The surface in question is a patch of beta strands, their loops and the edge of a helix on a bacterial single-stranded DNA-binding protein. The binder is a helical miniprotein of 77 residues. Nothing here was measured: all structures and changes in binding are computed.

Target: MNKWIGIGRLVSDAELQFTAGKGTAVAKFKIAIDDGYGEHKKTDFIPIILWGKSAENLSSYLTKGTQVAVSGKISTRSWDKQDGTKGYATEITADMYGGIKLLGGKKNKSSSPFDGGNFEEDINPVDDGDCPF

Starting binder: SSEEEILEYLRGYPPEELAEMVEDQIDEAPIDLSDLRRRVAEVMASDLSDEEKKRRLAEIFIEMLERVDAAEDAAAG

Substitutions are always in the binder, and each mutant is made from, and compared with, the best design so far. At first that is the starting binder, which has no reliable docked position and hence no known contacts.

Would Leu10 to Met (helix 1) with Glu66 to Asp (helix 4) be predicted to weaken binding?

Result: Yes, it would. The mutant's placement is also uncertain, so contacts offer no explanation.

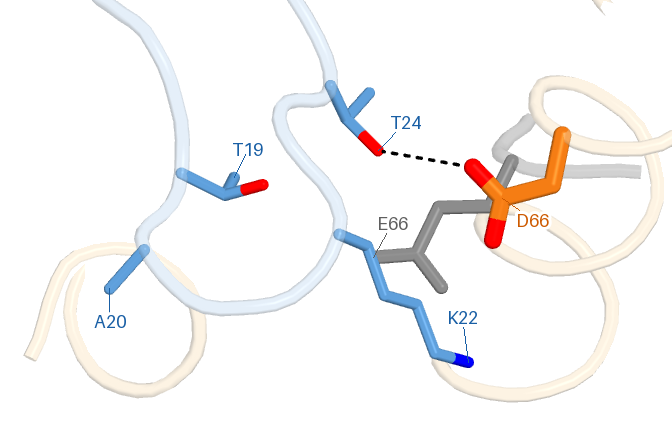
Glu66 to Asp near target Lys22 and Thr24, with the old side chain gray, the new one orange and target residues blue. Only one of the repeated predictions is pictured each time, with dashes for its possible hydrogen bonds; the discussion ignores those that don't recur across predictions.

Is Ile6 to Leu, in helix 1, expected to make a stronger binder?

Result: No, it is predicted to bind about as well. Exchanging these greasy isomers leaves the docking unresolved.

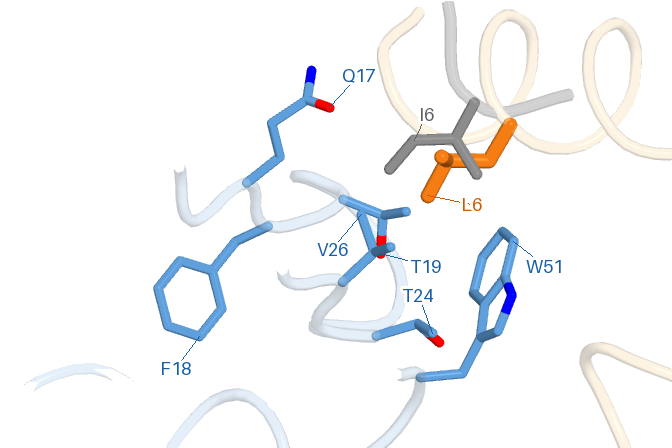
Ile6 to Leu near target Thr19, Val26 and Trp51.

Is modelled binding tighter or looser after Ser2 to Asp (loop) and Phe61 to Tyr (helix 4)?

Result: Looser. Both add polarity, but without a dependable pose the cause is unknown.

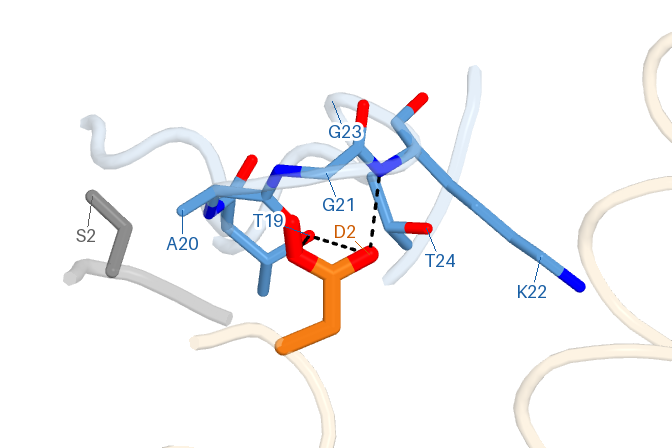
Ser2 to Asp near target Thr19 to Thr24, with the old binder laid onto the new pose.

Would Tyr13 to Lys, in the loop after helix 1, lower predicted affinity?

Result: Yes. A flexible cation replaces an aromatic ring, and the binder still finds no definite seat.

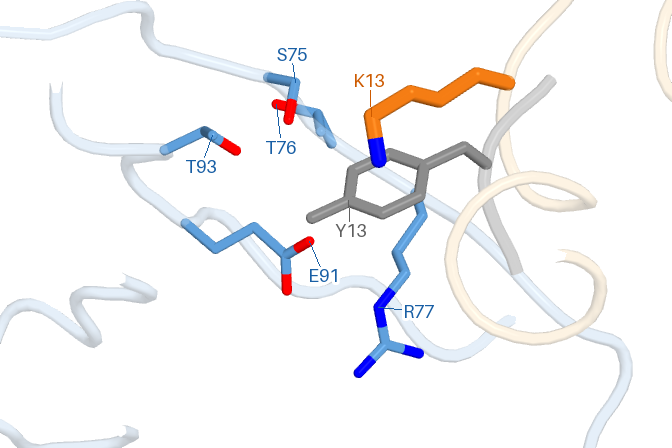
Tyr13 to Lys near target Thr76, Arg77 and Glu91.

Do Gly12 to Ser (helix 1) and Ile62 to Leu (helix 4) give a stronger predicted binder?

Result: Yes, and both are kept. A credible pose appears. Ser12 packs against and hydrogen-bonds to target Arg77, and pairs backbone to backbone with target Ser78, while Leu62 rests on target Thr19. Either substitution could be responsible.

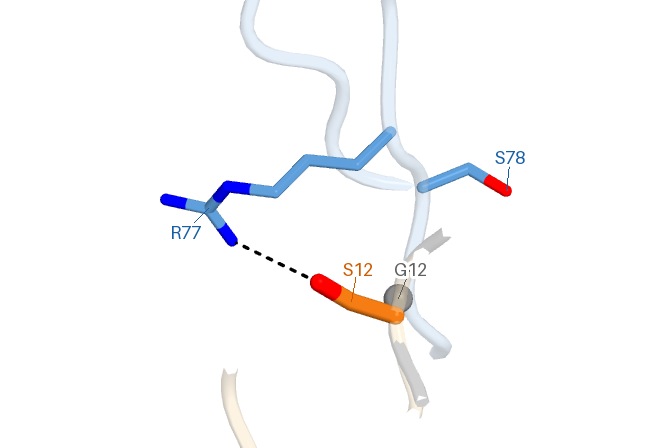
Gly12 to Ser beside target Arg77 and Ser78.

Leu65, in helix 4, lies against target Thr24, Trp51 and Met96. Is computed binding tighter or looser after Leu65 to Val?

Result: Tighter, so Val65 stays. It touches the same residues, while binder Tyr13 gains contact with target Thr76 and a hydrogen bond to Glu91. Some other contacts lapse, including Leu62's with target Thr19. The smaller side chain may let the binder settle differently.

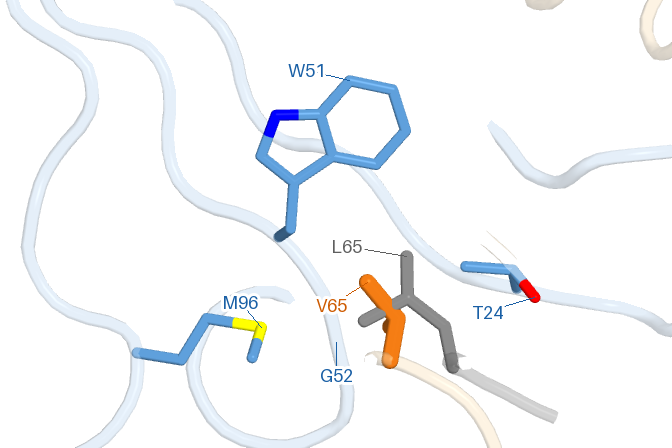
Leu65 to Val among target Thr24, Trp51 and Met96.

Ser12 meets target Arg77 and Ser78. Gln25, in helix 2, packs on target Asp95 and Met96 and hydrogen-bonds to the backbone of Ala94 and Met96. Would Ser12 to Gly with Gln25 to His be predicted to bind less well?

Result: Yes, less well. Gly12 retains only the backbone bond, and His25 only the packing on target Met96. Either loss could matter.

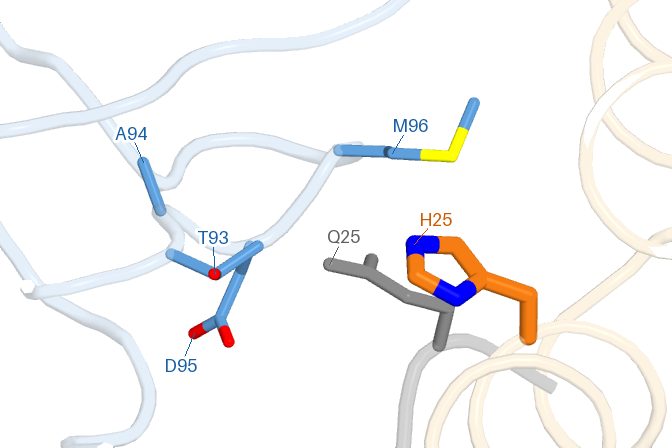
Gln25 to His beside target Ala94, Asp95 and Met96.

Leu10 leans on target Trp51. Does Leu10 to Ile strengthen predicted binding?

Result: No, it is far weaker. Ile10 still reaches the ring, but binder Asp24 and Glu28 lose their packing on target Lys73 and Asp95. Branching near the backbone may disturb the helix's fit, though the contacts hardly explain so large a drop.

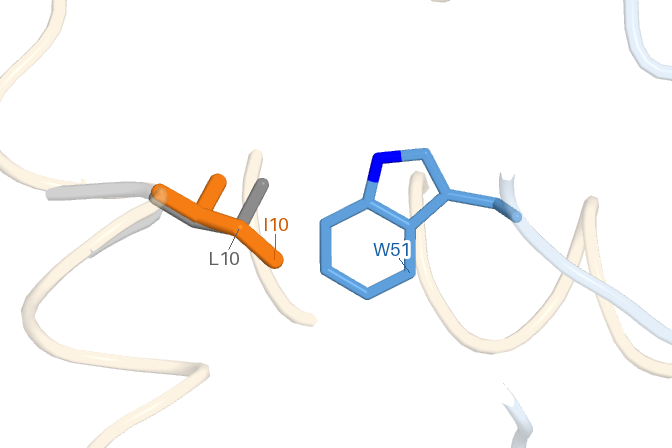
Leu10 to Ile against target Trp51.

Pro14, in a loop, grazes target Thr76, and Asp73, in helix 4, forms a salt bridge with target Lys53. Should we expect tighter or looser binding after Pro14 to His and Asp73 to Ile?

Result: Looser, in the model. His14 hydrogen-bonds to target Ser78, and Ile73 merely packs on Lys53. Losing the charge pair or the proline's rigidity could contribute.

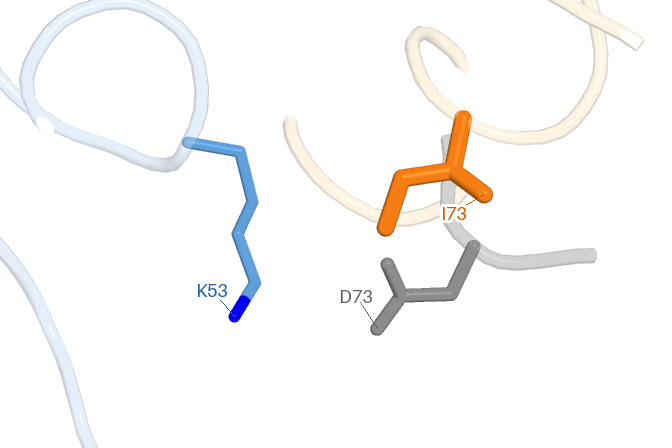
Asp73 to Ile beside target Lys53.

Glu72, next to that salt bridge in helix 4, rests on target Tyr97. Would Glu72 to Gln with Asp73 to Pro reduce predicted affinity?

Result: No, it is about the same, and neither is adopted. Gln72 brushes target Ser54 and Met96, and Pro73 has no lasting contact. The salt bridge seems dispensable, so it may not explain the previous result.

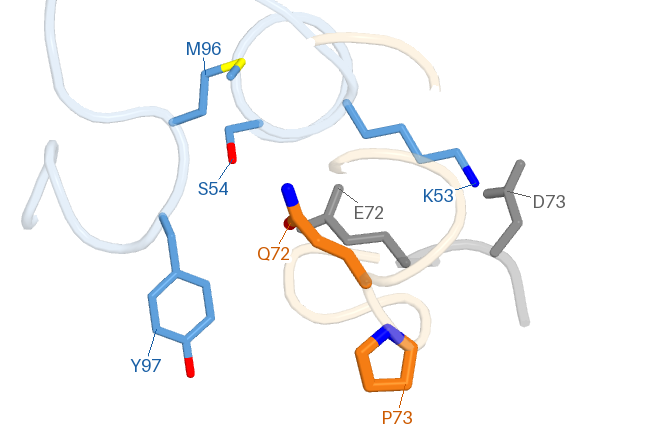
Glu72 to Gln and Asp73 to Pro near target Lys53, Ser54, Met96 and Tyr97.

Glu28, in helix 2, forms a salt bridge with target Lys3 but presses against the like-charged Asp95. Is the Glu28 to Gly mutant a stronger binder in the model?

Result: Yes, and it becomes the best design so far. Gly28 only skims target Tyr97. Relief of repulsion plausibly outweighs the lost salt bridge.

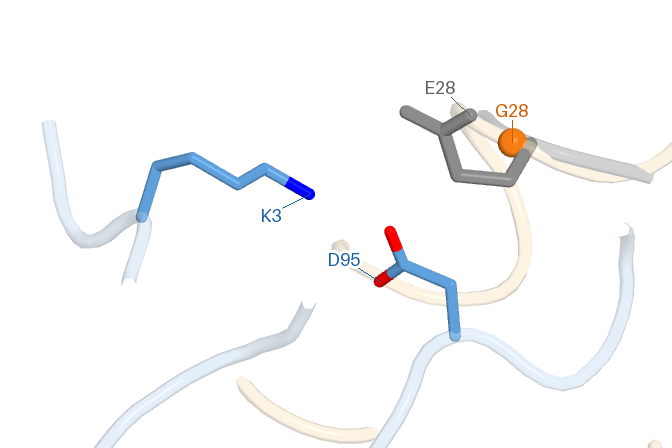
Glu28 to Gly near target Lys3 and Asp95.

Glu8, in helix 1, touches target Pro132. Asp24, in helix 2, packs on target Lys73, close to the negative Asp95. Is predicted binding tighter or looser after Glu8 to Ala and Asp24 to Tyr?

Result: Tighter, and both carry forward. Ala8 makes only light contact with Pro132. Tyr24 packs against target Lys3, Gly72, Lys73 and Asp95, hydrogen-bonding to Lys3, Asp95 and the Gly72 backbone. A polar-tipped ring replacing a repelled charge is a likely reason, though it is not tested alone.

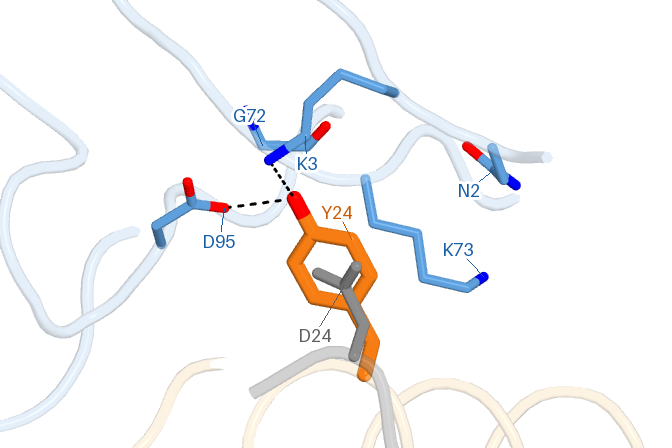
Asp24 to Tyr among target Lys3, Gly72, Lys73 and Asp95.

Arg11, in helix 1, has no persistent target contact. Glu17, in helix 2, forms a salt bridge with target Lys73, and packs on and hydrogen-bonds to Ser75. Would Arg11 to Met with Glu17 to Thr be expected to bind less well?

Result: No, it is predicted to bind better, and both are retained. Met11 stays off the interface, and Thr17 just grazes target Lys73, Ser75 and Thr76. These contacts do not explain the gain.

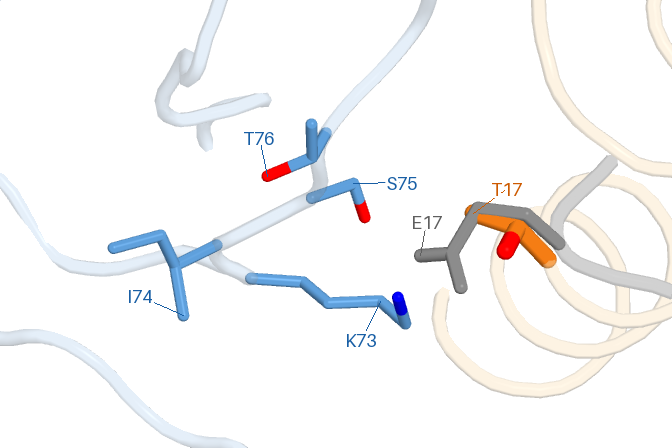
Glu17 to Thr near target Lys73, Ser75 and Thr76.

Tyr24 sits among target Lys3, Gly72, Lys73 and Asp95, and Phe61 lies on target Trp51. Do Tyr24 to Asn and Phe61 to Glu make a stronger predicted binder?

Result: No, a much weaker one, with no trustworthy pose. Two aromatic contacts go at once, and a charge beside the target's tryptophan is probably costly.

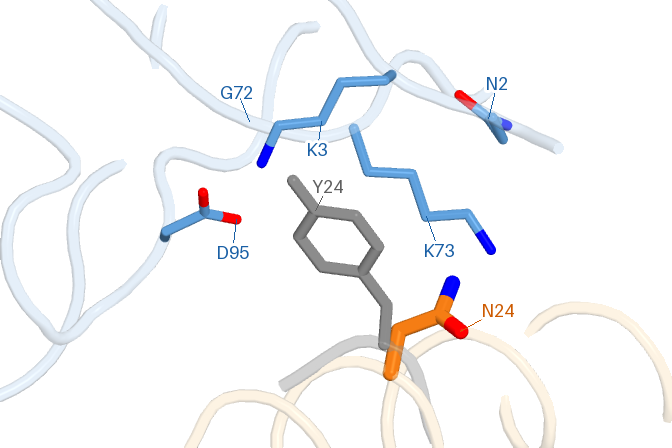
Tyr24 to Asn near target Lys3, Lys73 and Asp95.

Tyr9, in helix 1, packs on target Trp51, Arg77, Pro132 and Phe133 and hydrogen-bonds to Glu91, while Tyr24 holds its site by target Asp95. Is computed binding tighter or looser after Tyr9 to Asp and Tyr24 to Leu?

Result: Far looser. Asp9 forms salt bridges with target Lys28 and Arg77, Leu24 touches only Lys73, and binder Val65 leaves target Trp51. The new charge pairs apparently cannot replace two rings and their hydrogen bonds.

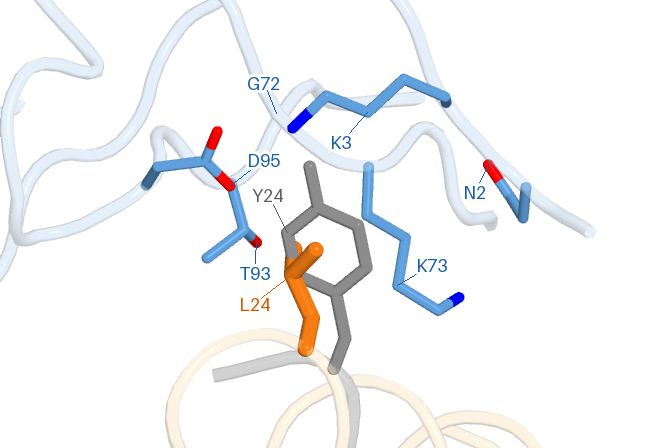
Tyr24 to Leu near target Lys3, Lys73 and Asp95.

Gln25 still bonds to the backbone of target Ala94 and Met96 and packs on the latter, while Ile31, in a loop, has no regular target contact. Would Gln25 to His with Ile31 to Val weaken modelled binding?

Result: Yes. Val31 stays clear of the target, and His25 again keeps the packing but loses the hydrogen bonds. The repetition points to glutamine's amide, although histidine is never tried alone.

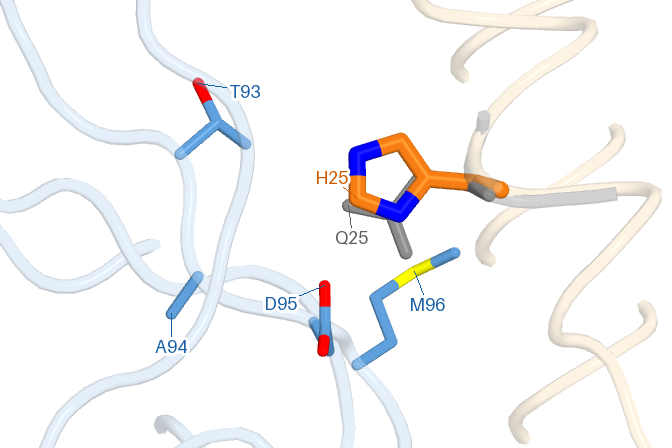
Gln25 to His near target Ala94 and Met96.

The best design overall carries Ala8, Met11, Ser12, Thr17, Tyr24, Gly28, Leu62 and Val65. It is predicted to bind far better than the start, with a confidently modelled interface.

Final binder: SSEEEILAYLMSYPPETLAEMVEYQIDGAPIDLSDLRRRVAEVMASDLSDEEKKRRLAEIFLEMVERVDAAEDAAAG

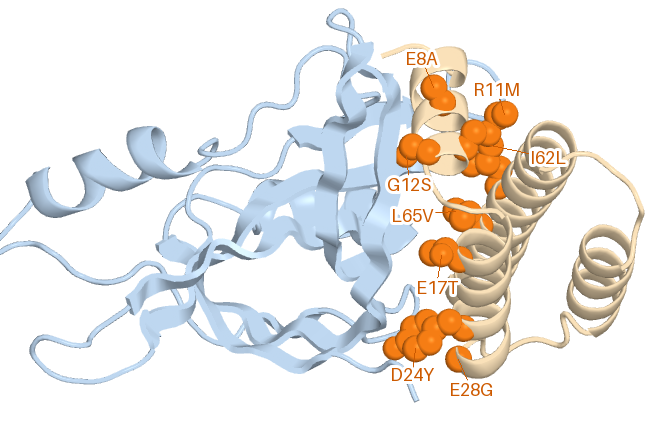
The final complex, with the target pale blue, the binder pale orange and side chains that differ from the start as orange spheres.

The predictions favor a hydrophobic cluster around target Trp51, supplied by binder Ile6, Tyr9, Leu10, Phe61, Leu62 and Val65, with leucine preferred to isoleucine at 10 and valine to leucine at 65. They favor tyrosines at binder positions 9 and 13, packing on target Arg77 and hydrogen-bonding to Glu91, with Ser12 alongside at target Arg77 and Ser78. Around target Asp95, they favor a ring that can hydrogen-bond at binder position 24 and an amide that reaches the target backbone at 25, though the evidence for both comes from paired substitutions.

The predictions argue against acidic side chains near target Asp95 and against trading the interface aromatics for small or charged residues. Salt bridges appear less important: those from binder positions 17, 28 and 73 can each be lost in a mutant predicted to bind as well or better.